Reading a minibinder's interface with an archaeal isomerase

The starting design is a 66-residue minibinder. Its last helix lies across a largely hydrophobic patch on the target, its third helix meets an aromatic surface next door, and its opening strand runs beside a target strand. The target is 1-(5-phosphoribosyl)-5-[(5-phosphoribosylamino)methylideneamino] imidazole-4-carboxamide isomerase, a histidine biosynthesis enzyme from the TACK group.

Target sequence: MKVIPAIDVVSRKVARLYMGDIGKATVYQLRPIEALRKWEQEGAEIVHIVDLDAAHGRGSNMEVILQLIAEANVEVQVAGGIRSLDKALMLLEAGASRVVIGTVFIEKPELAKEFIRQLGSDKVIVALDHFKGKVAIRGWREITDRPLIGEVRRAKEMGFNWVLISSIERDGTLSGINEESIEEIVKLGDIKLLVAGGVSSLDDVVKAKRAGAYGLIIGKALYEGLINLREAIRVGLREV

Starting binder: EFELNLDFPSDEIKEEFEQLLEDNPELQKIFMSGDLTASFEYYYEHPEKFGDAASVFFLVMHILMQ

The two are predicted to dock like this:
């Protein structure tokens, strides 16, 4: 299983908010380029970059993202506000390995088909953010009546090879990892499943691997020192 | 003691989010309890109370959910 560090960008910086006892937490303050270099040094093969301003309709960090793509020595995948072929093509031509679409897949299925036709199925990830098993769109402002598994099946039928799932719901352990959902999706076959959100311990890495995820995206926990990336990568490579 | 440290990416985001919580005492109580799921449920039950502040709400929630 691939372990993929995230770089979430807000206002040209790495996005961070801390909840907890300040005196007991280590918080890394990294510029986007410093985060990229740190994750490369710790053994990342893929970095996941998110433009959170673009994702939530608050602007764009395109200059920072293009700089990160240009400076990267590893594969880069980019998410956040990718709603046109022109934006996707610009990121891929700059050197991104993949682009992530979310709302476009739900609201504009003919445009989603054009993403595959023009860019190739290996260049496009479908993100399916969900709340209580239903797909969320428009920066999470709307919960649709579309069940997660049904939309994954539809993505497969359209020819997408890459699917990213993220729960905007947390259980009592604050984990976003749902082993049953991952296993159900993996059983469909022929999908590279990426899982993101709510990774807080190495146990979450083990759970995602056991459930059959292709990759696990880790964000906040890496910056708070709760998870060491090099160790998470080693755990992700262990035999089952 | 549990303490909420919100080191916002900008002063603008901080001011917008703090104003949202001041305008919505019920949301503030839920959010300060650390119940992120209940905070989303509050939005879906009362979207009209957010107006233009919905964007800062979801930005902050997204950062916390990483």
């Amino acid at each position: 299983m691939k372990v993929i560090p995230a770089i979430d960008v807000v206002s040209r910086k790495v996005a961070r908010l801390y909840m907890g006892d300040i005196g007991k937490a280590t918080v890394y303050q990294l510029r986007p380029i410093e985060a990229l270099r740190k994750w490369e040094q710790e053994g990342a093969e893929i970095v996941h970059i998110v433009d959170l301003d673009a994702a939530h309709g608050r602007g764009s960090n395109m200059e920072v993202i293009l700089q990160l793509i240009a400076e990267a020595n590893v594969e880069v995948q980019v998410a956040g506000g990718i709603r046109s072929l022109d934006k996707a093509l610009m990121l891929l031509e700059a050197g991104a390995s993949r682009v992530v679409i979310g709302t476009v897949f739900i609201e504009k299925p003919e445009l989603a088909k054009e993403f595959i036709r023009q860019l190739g199925s290996d260049k496009v990830i479908v993100a399916l953010d969900h709340f209580k098993g239903k797909v969320a769109i428009r920066g999470w402002r709307e919960i649709t009546d579309r069940p997660l598994i049904g939309e994954v099946r539809r993505a497969k039928e359209m020819g997408f090879n890459w699917v990213l799932i993220s729960s905007i719901e947390r259980d009592g352990t604050l984990s976003g990892i749902n082993e049953e959902s991952i296993e159900e999706i993996v059983k469909l076959g022929d999908i590279k499943l990426l899982v993101a959100g709510g990774v807080s311990s190495l146990d979450d890495v083990v759970k995602a691997k056991r459930a059959g995820a292709y990759g696990l995206i880790i964000g906040k926990a890496l910056y708070e020192g709760l998870i060491n990336l090099r160790e998470a990568i080693r755990v992700g490579l262990r035999e089952v | 003691e549990f303490e909420l440290n919100l080191d916002f990416p900008s002063d603008e985001i901080k001011e917008e989010f703090e104003q949202l919580l001041e305008d919505n005492p019920e949301l503030q109580k839920i959010f300060m309890s650390g119940d992120l799921t209940a905070s989303f449920e509050y939005y879906y039950e009362h979207p009209e109370k957010f107006g233009d502040a919905a964007s800062v709400f979801f930005l902050v929630m997204h950062i916390l959910m990483q």

All structures and binding effects here are computed, not measured, and may be mistaken. Each trial mutates the parent, meaning the best binder so far.

Q: Trial 1 makes F40V/F58M/Q66N. These mutations would impair recognition of the target. True?

A: True, recognition is predicted to suffer badly. In the parent, F40 in helix 3 and F58 in helix 4 both touch target W140, while the terminal Q66 rests against target D8. The variant has no reliable placement, so its contacts cannot explain the loss.

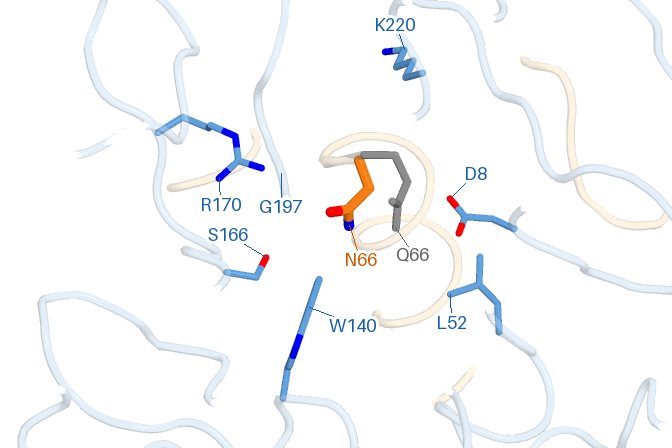
Q66N overlaid on the parent's pose near target D8, R170 and K220, with the old side chain gray, the new one orange and target residues blue. Each close-up shows one of several predicted models, with close polar atoms joined by dashes; only those that persist from model to model count as bonds in the text.

Q: In trial 2, could I13E/F40V/F58M boost predicted affinity for the target?

A: Yes, predicted binding improves. In helix 1, I13 only grazes the target, whereas E13 forms a salt bridge with target R58, despite the like charge of target D53 nearby. The smaller V40 keeps target F131 and I168 but releases W140, which M58 still touches. The binder's Y43 gains a hydrogen bond to the backbone of target R141. Since trial 1 shares the other two mutations, the new charge pair is a plausible contributor. All three carry forward.

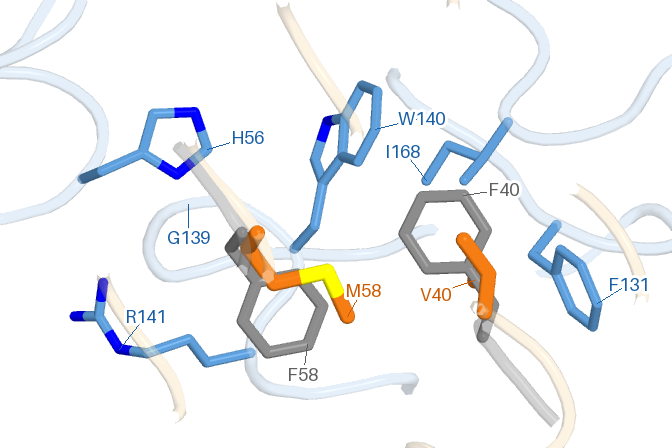
F58M and F40V beside target F131, W140, R141 and I168.

Q: In trial 3, does L6V/E13K/I63P help or hurt?

A: It hurts, with a large predicted loss. V6 still touches target L17, and K13 trades the salt bridge with target R58 for one with D53. P63 keeps the isoleucine's neighbours, but proline lacks a backbone NH and may distort helix 4. Fittingly, the binder's H62 loses its hydrogen bond to target H56.

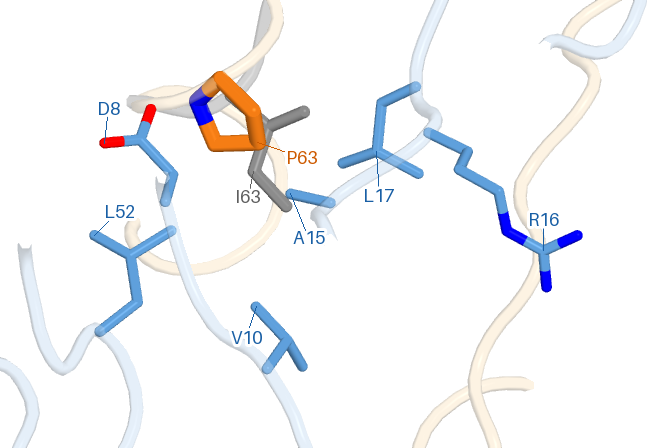
I63P among target A15, L17 and L52.

Q: Trial 4 makes Y44L/L59H/L64V. Recognition would suffer. True?

A: True, the predicted decline is steep. The parent's Y44 lies against target F131 and I143, L59 against L52, H56 and R58, and L64 against L17 and M19. No dependable pose emerges, though shrinking two of these side chains and making the other polar could weaken the packing.

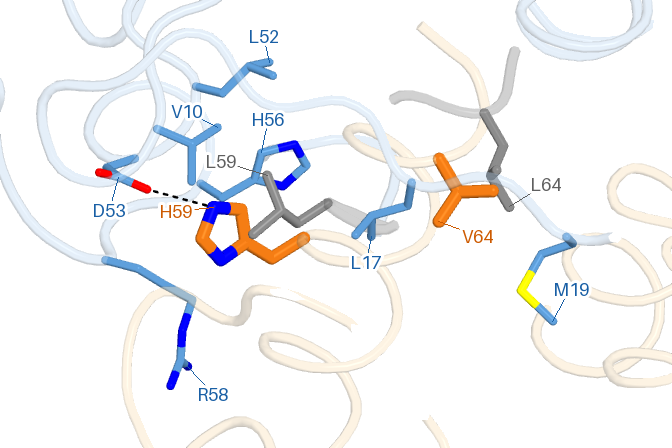
L59H and L64V with target L17, M19, L52 and H56.

Q: In trial 5, could D7M/M61Y/Q66S strengthen modelled binding?

A: No, predicted binding is weaker. All three parent residues touch the target only lightly. M7 now reaches target K13, Y61 lies against target W140 and I168, and S66 hydrogen-bonds to target D8. Meanwhile, the binder's T37 loses target F131 and E169, and V40 loses I168. The gains may come at the expense of helix 3.

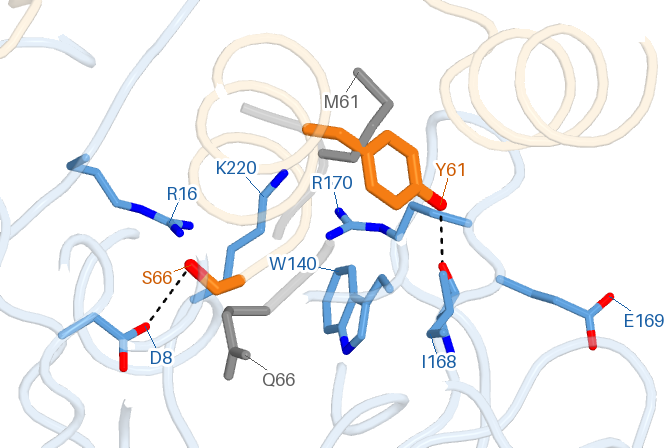
Q66S and M61Y near target D8, W140, I168 and K220.

Q: In trial 6, does E41D/S55A/L64Q help or hurt?

A: It hurts predicted binding considerably. D41 preserves the salt bridge to target K132. In helix 4, however, A55 lacks the hydroxyl that bonded to target R58, and Q64 keeps target L17 but loses M19. A polar amide probably suits that oily surface less well than leucine.

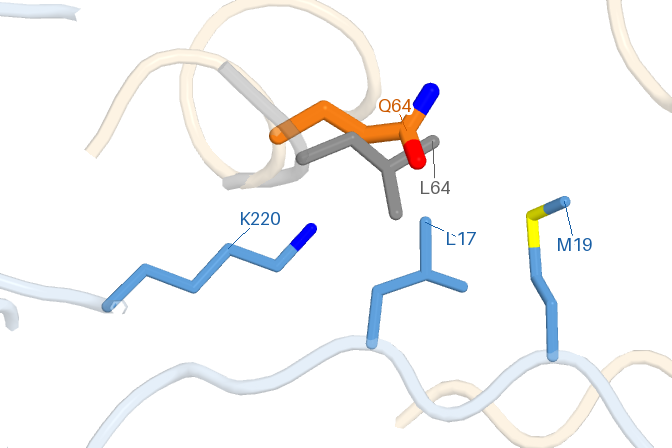
L64Q beside target L17 and M19.

Q: Trial 7 makes N5K/Y44F/V56D. The target would be recognized less well. True?

A: True, and by a wide predicted margin. K5 loses the strand's contact with target I22. F44 retains the aromatic packing but cannot hydrogen-bond to the backbone of target W140. D56 gains a salt bridge to target R58, while the binder's E16 and S55 lose their bonds to it, suggesting that the aspartate displaces existing partners.

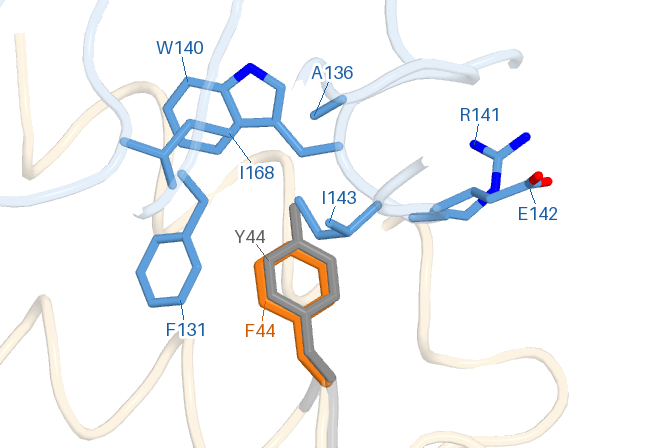
Y44F against target F131, W140 and I143.

Q: In trial 8, could E13I/M58F/Q66N raise computed affinity?

A: No, predicted affinity falls sharply. I13 gives up the salt bridge to target R58. F58 regains target R141, and N66 makes a backbone hydrogen bond with target K220, but the binder shifts and its H62 leaves target H56. As in trial 1, V40 and N66 fare poorly in a design with isoleucine at 13.

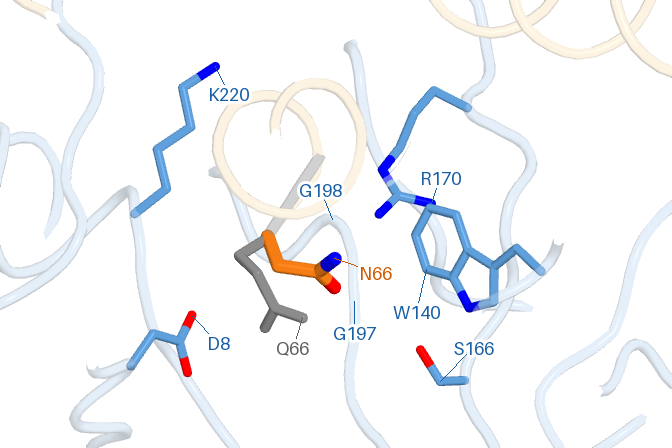
Q66N near target D8, R170 and K220.

Q: In trial 9, does E13F/V40I/L64E help or hurt?

A: It hurts, and the modelled loss is large. F13 merely brushes target R58, while I40 recovers contact with target W140. E64 forms a salt bridge with target K220 but abandons M19. That new bridge may be poor compensation for losing the old one and putting a charge beside target L17.

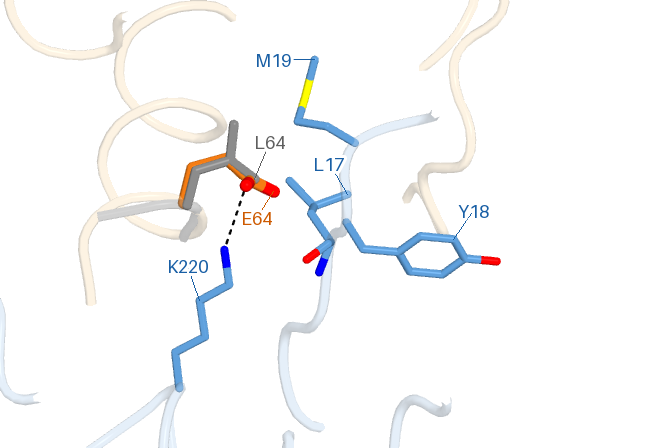
L64E with target L17, M19 and K220.

Q: Trial 10 makes P9S/E41R/L59A. This would weaken recognition. True?

A: True, predicted recognition is much weaker. The loop residue S9 loses proline's contact with target V10. R41 puts a positive charge beside target K132, replacing attraction with likely repulsion. A59 still touches target H56 but is too short to reach L52 or R58.

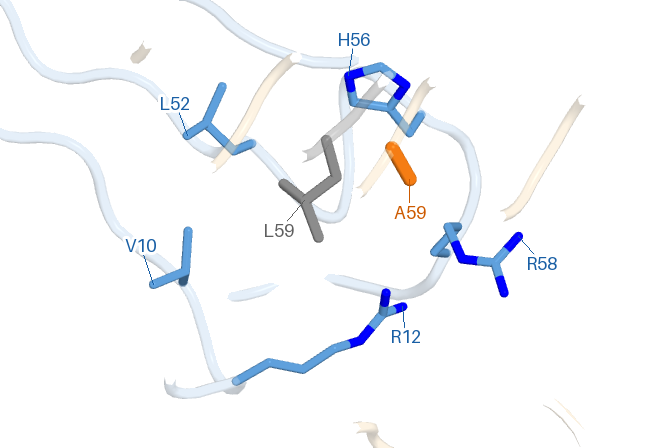
L59A facing target L52, H56 and R58.

Q: In trial 11, could Q28R/H62Y/Q66N boost predicted binding?

A: Yes, it is predicted to do so. Position 28, in helix 2, has no lasting target contact before or after. Y62 sits among target L52, H56 and W140 as histidine did, but without the hydrogen bond to H56, so its larger ring may simply fit better. N66 bonds backbone to backbone with target K220, as does the binder's N5 with target Y18. N66 also appeared in two losing variants, and no single mutation can claim this gain. All three join the parent.

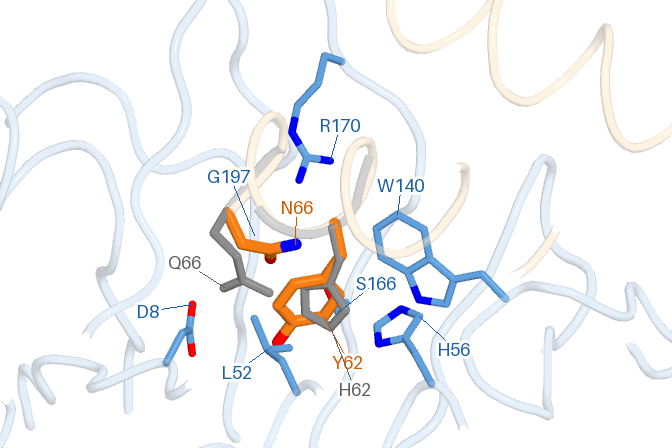
H62Y and Q66N with target D8, L52, H56 and W140.

Q: In trial 12, does E13I/Y62H/M65Y help or hurt?

A: It hurts predicted binding severely. H62 recovers its hydrogen bond to target H56, but I13 again forfeits the salt bridge to target R58. Y65 keeps methionine's packing partners while exchanging a hydrogen bond with target R170 for one with I168. The binder's opening strand also loses backbone bonds to target Y18 and G20, so the damage may be spread out.

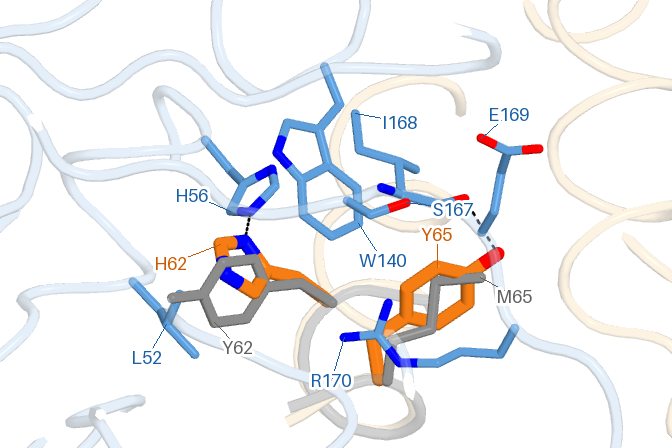
M65Y and Y62H near target H56, W140, I168 and R170.

Q: Trial 13 makes E13L/T37D/I63L. Recognition would be impaired. True?

A: True, the predicted impairment is large. L13 cannot form a salt bridge with target R58. D37 puts an acid where threonine touched target E169, and L63 reshapes a side chain nestled against target A15, L17 and L52. With no trustworthy pose, these remain only possible causes.

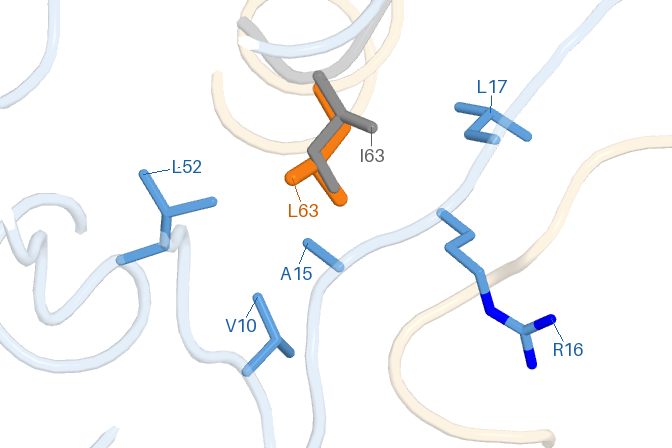
I63L overlaid on the parent's pose beside target A15, L17 and L52.

Q: In trial 14, could F8L/E41H/V56L tighten modelled binding?

A: No, binding is expected to be far weaker. L8 reaches target V10, K13 and A15, where the parent's phenylalanine has no persistent contact, and L56 touches target R58 as valine did. But H41 loses the salt bridge to target K132, and the binder's E16 loses its bridge to target R58. Those charge pairs may matter more than the added packing.

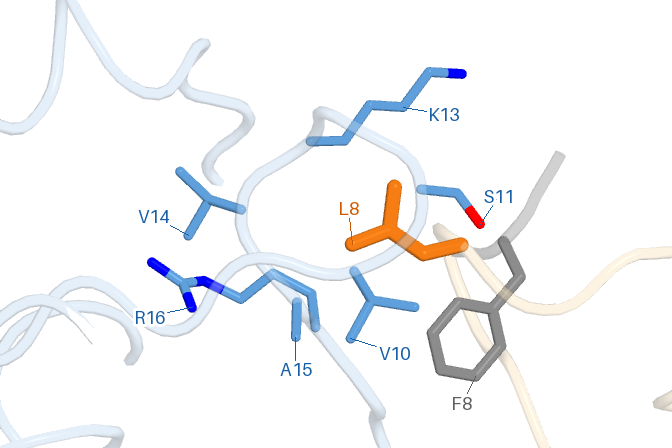
F8L near target V10, K13 and A15.

Q: In trial 15, does E3D/Y44M/L59A help or hurt?

A: It hurts, with a steep predicted drop and no convincing pose. E3 bonds to target G20 through its backbone, which aspartate could also do. Likelier causes are M44, which lacks the ring and hydroxyl that engaged target F131 and W140, and A59, which removes bulk beside target L52.

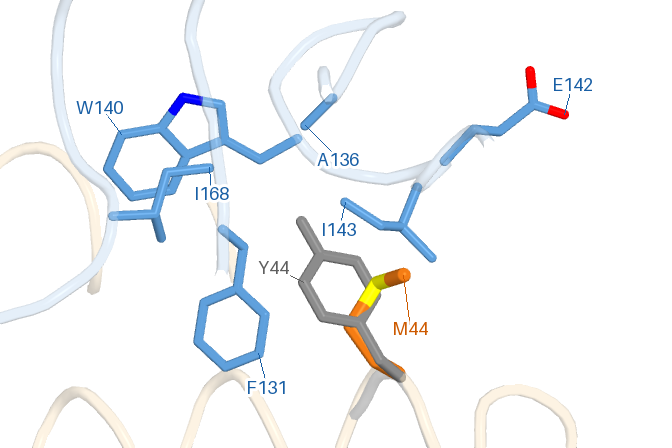
Y44M overlaid on the parent's pose near target F131, W140 and I143.

The best design overall comes from trial 11 and carries I13E/Q28R/F40V/F58M/H62Y/Q66N. Its predicted binding is far better than the starting design's, and its interface is modelled with confidence.

Final binder: EFELNLDFPSDEEKEEFEQLLEDNPELRKIFMSGDLTASVEYYYEHPEKFGDAASVFMLVMYILMN

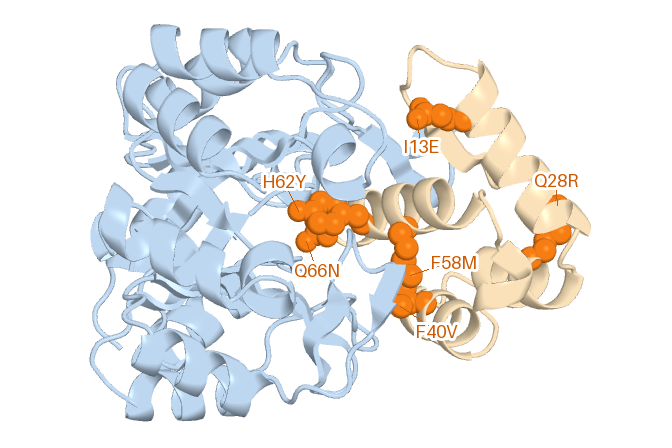
The final complex, with the target pale blue, the binder pale orange and side chains that differ from the start shown as orange spheres.

So what does this target want? Every trial changes several residues, so the preferences are inferences. The predictions favor a hydrophobic face on helix 4, with leucine at 59 and isoleucine at 63 against target L52, and leucine at 64 over target L17 and M19. Around target W140, they favor methionine at 58 and 65 and tyrosine at 62. On helix 3, they favor threonine at 37, valine at 40 and tyrosine at 44 against target F131, with the tyrosine's hydroxyl available for a backbone hydrogen bond.

Around that core, the favored pattern is glutamate at 13 and 16 and serine at 55 for target R58, plus glutamate at 41 for target K132. Backbone bonds from the opening strand and N66 secure the two ends. The predictions argue against proline in helix 4, small or polar replacements at 59 and 64, losing the acids at 13 or 41, and adding contacts that cost the binder ones it already has.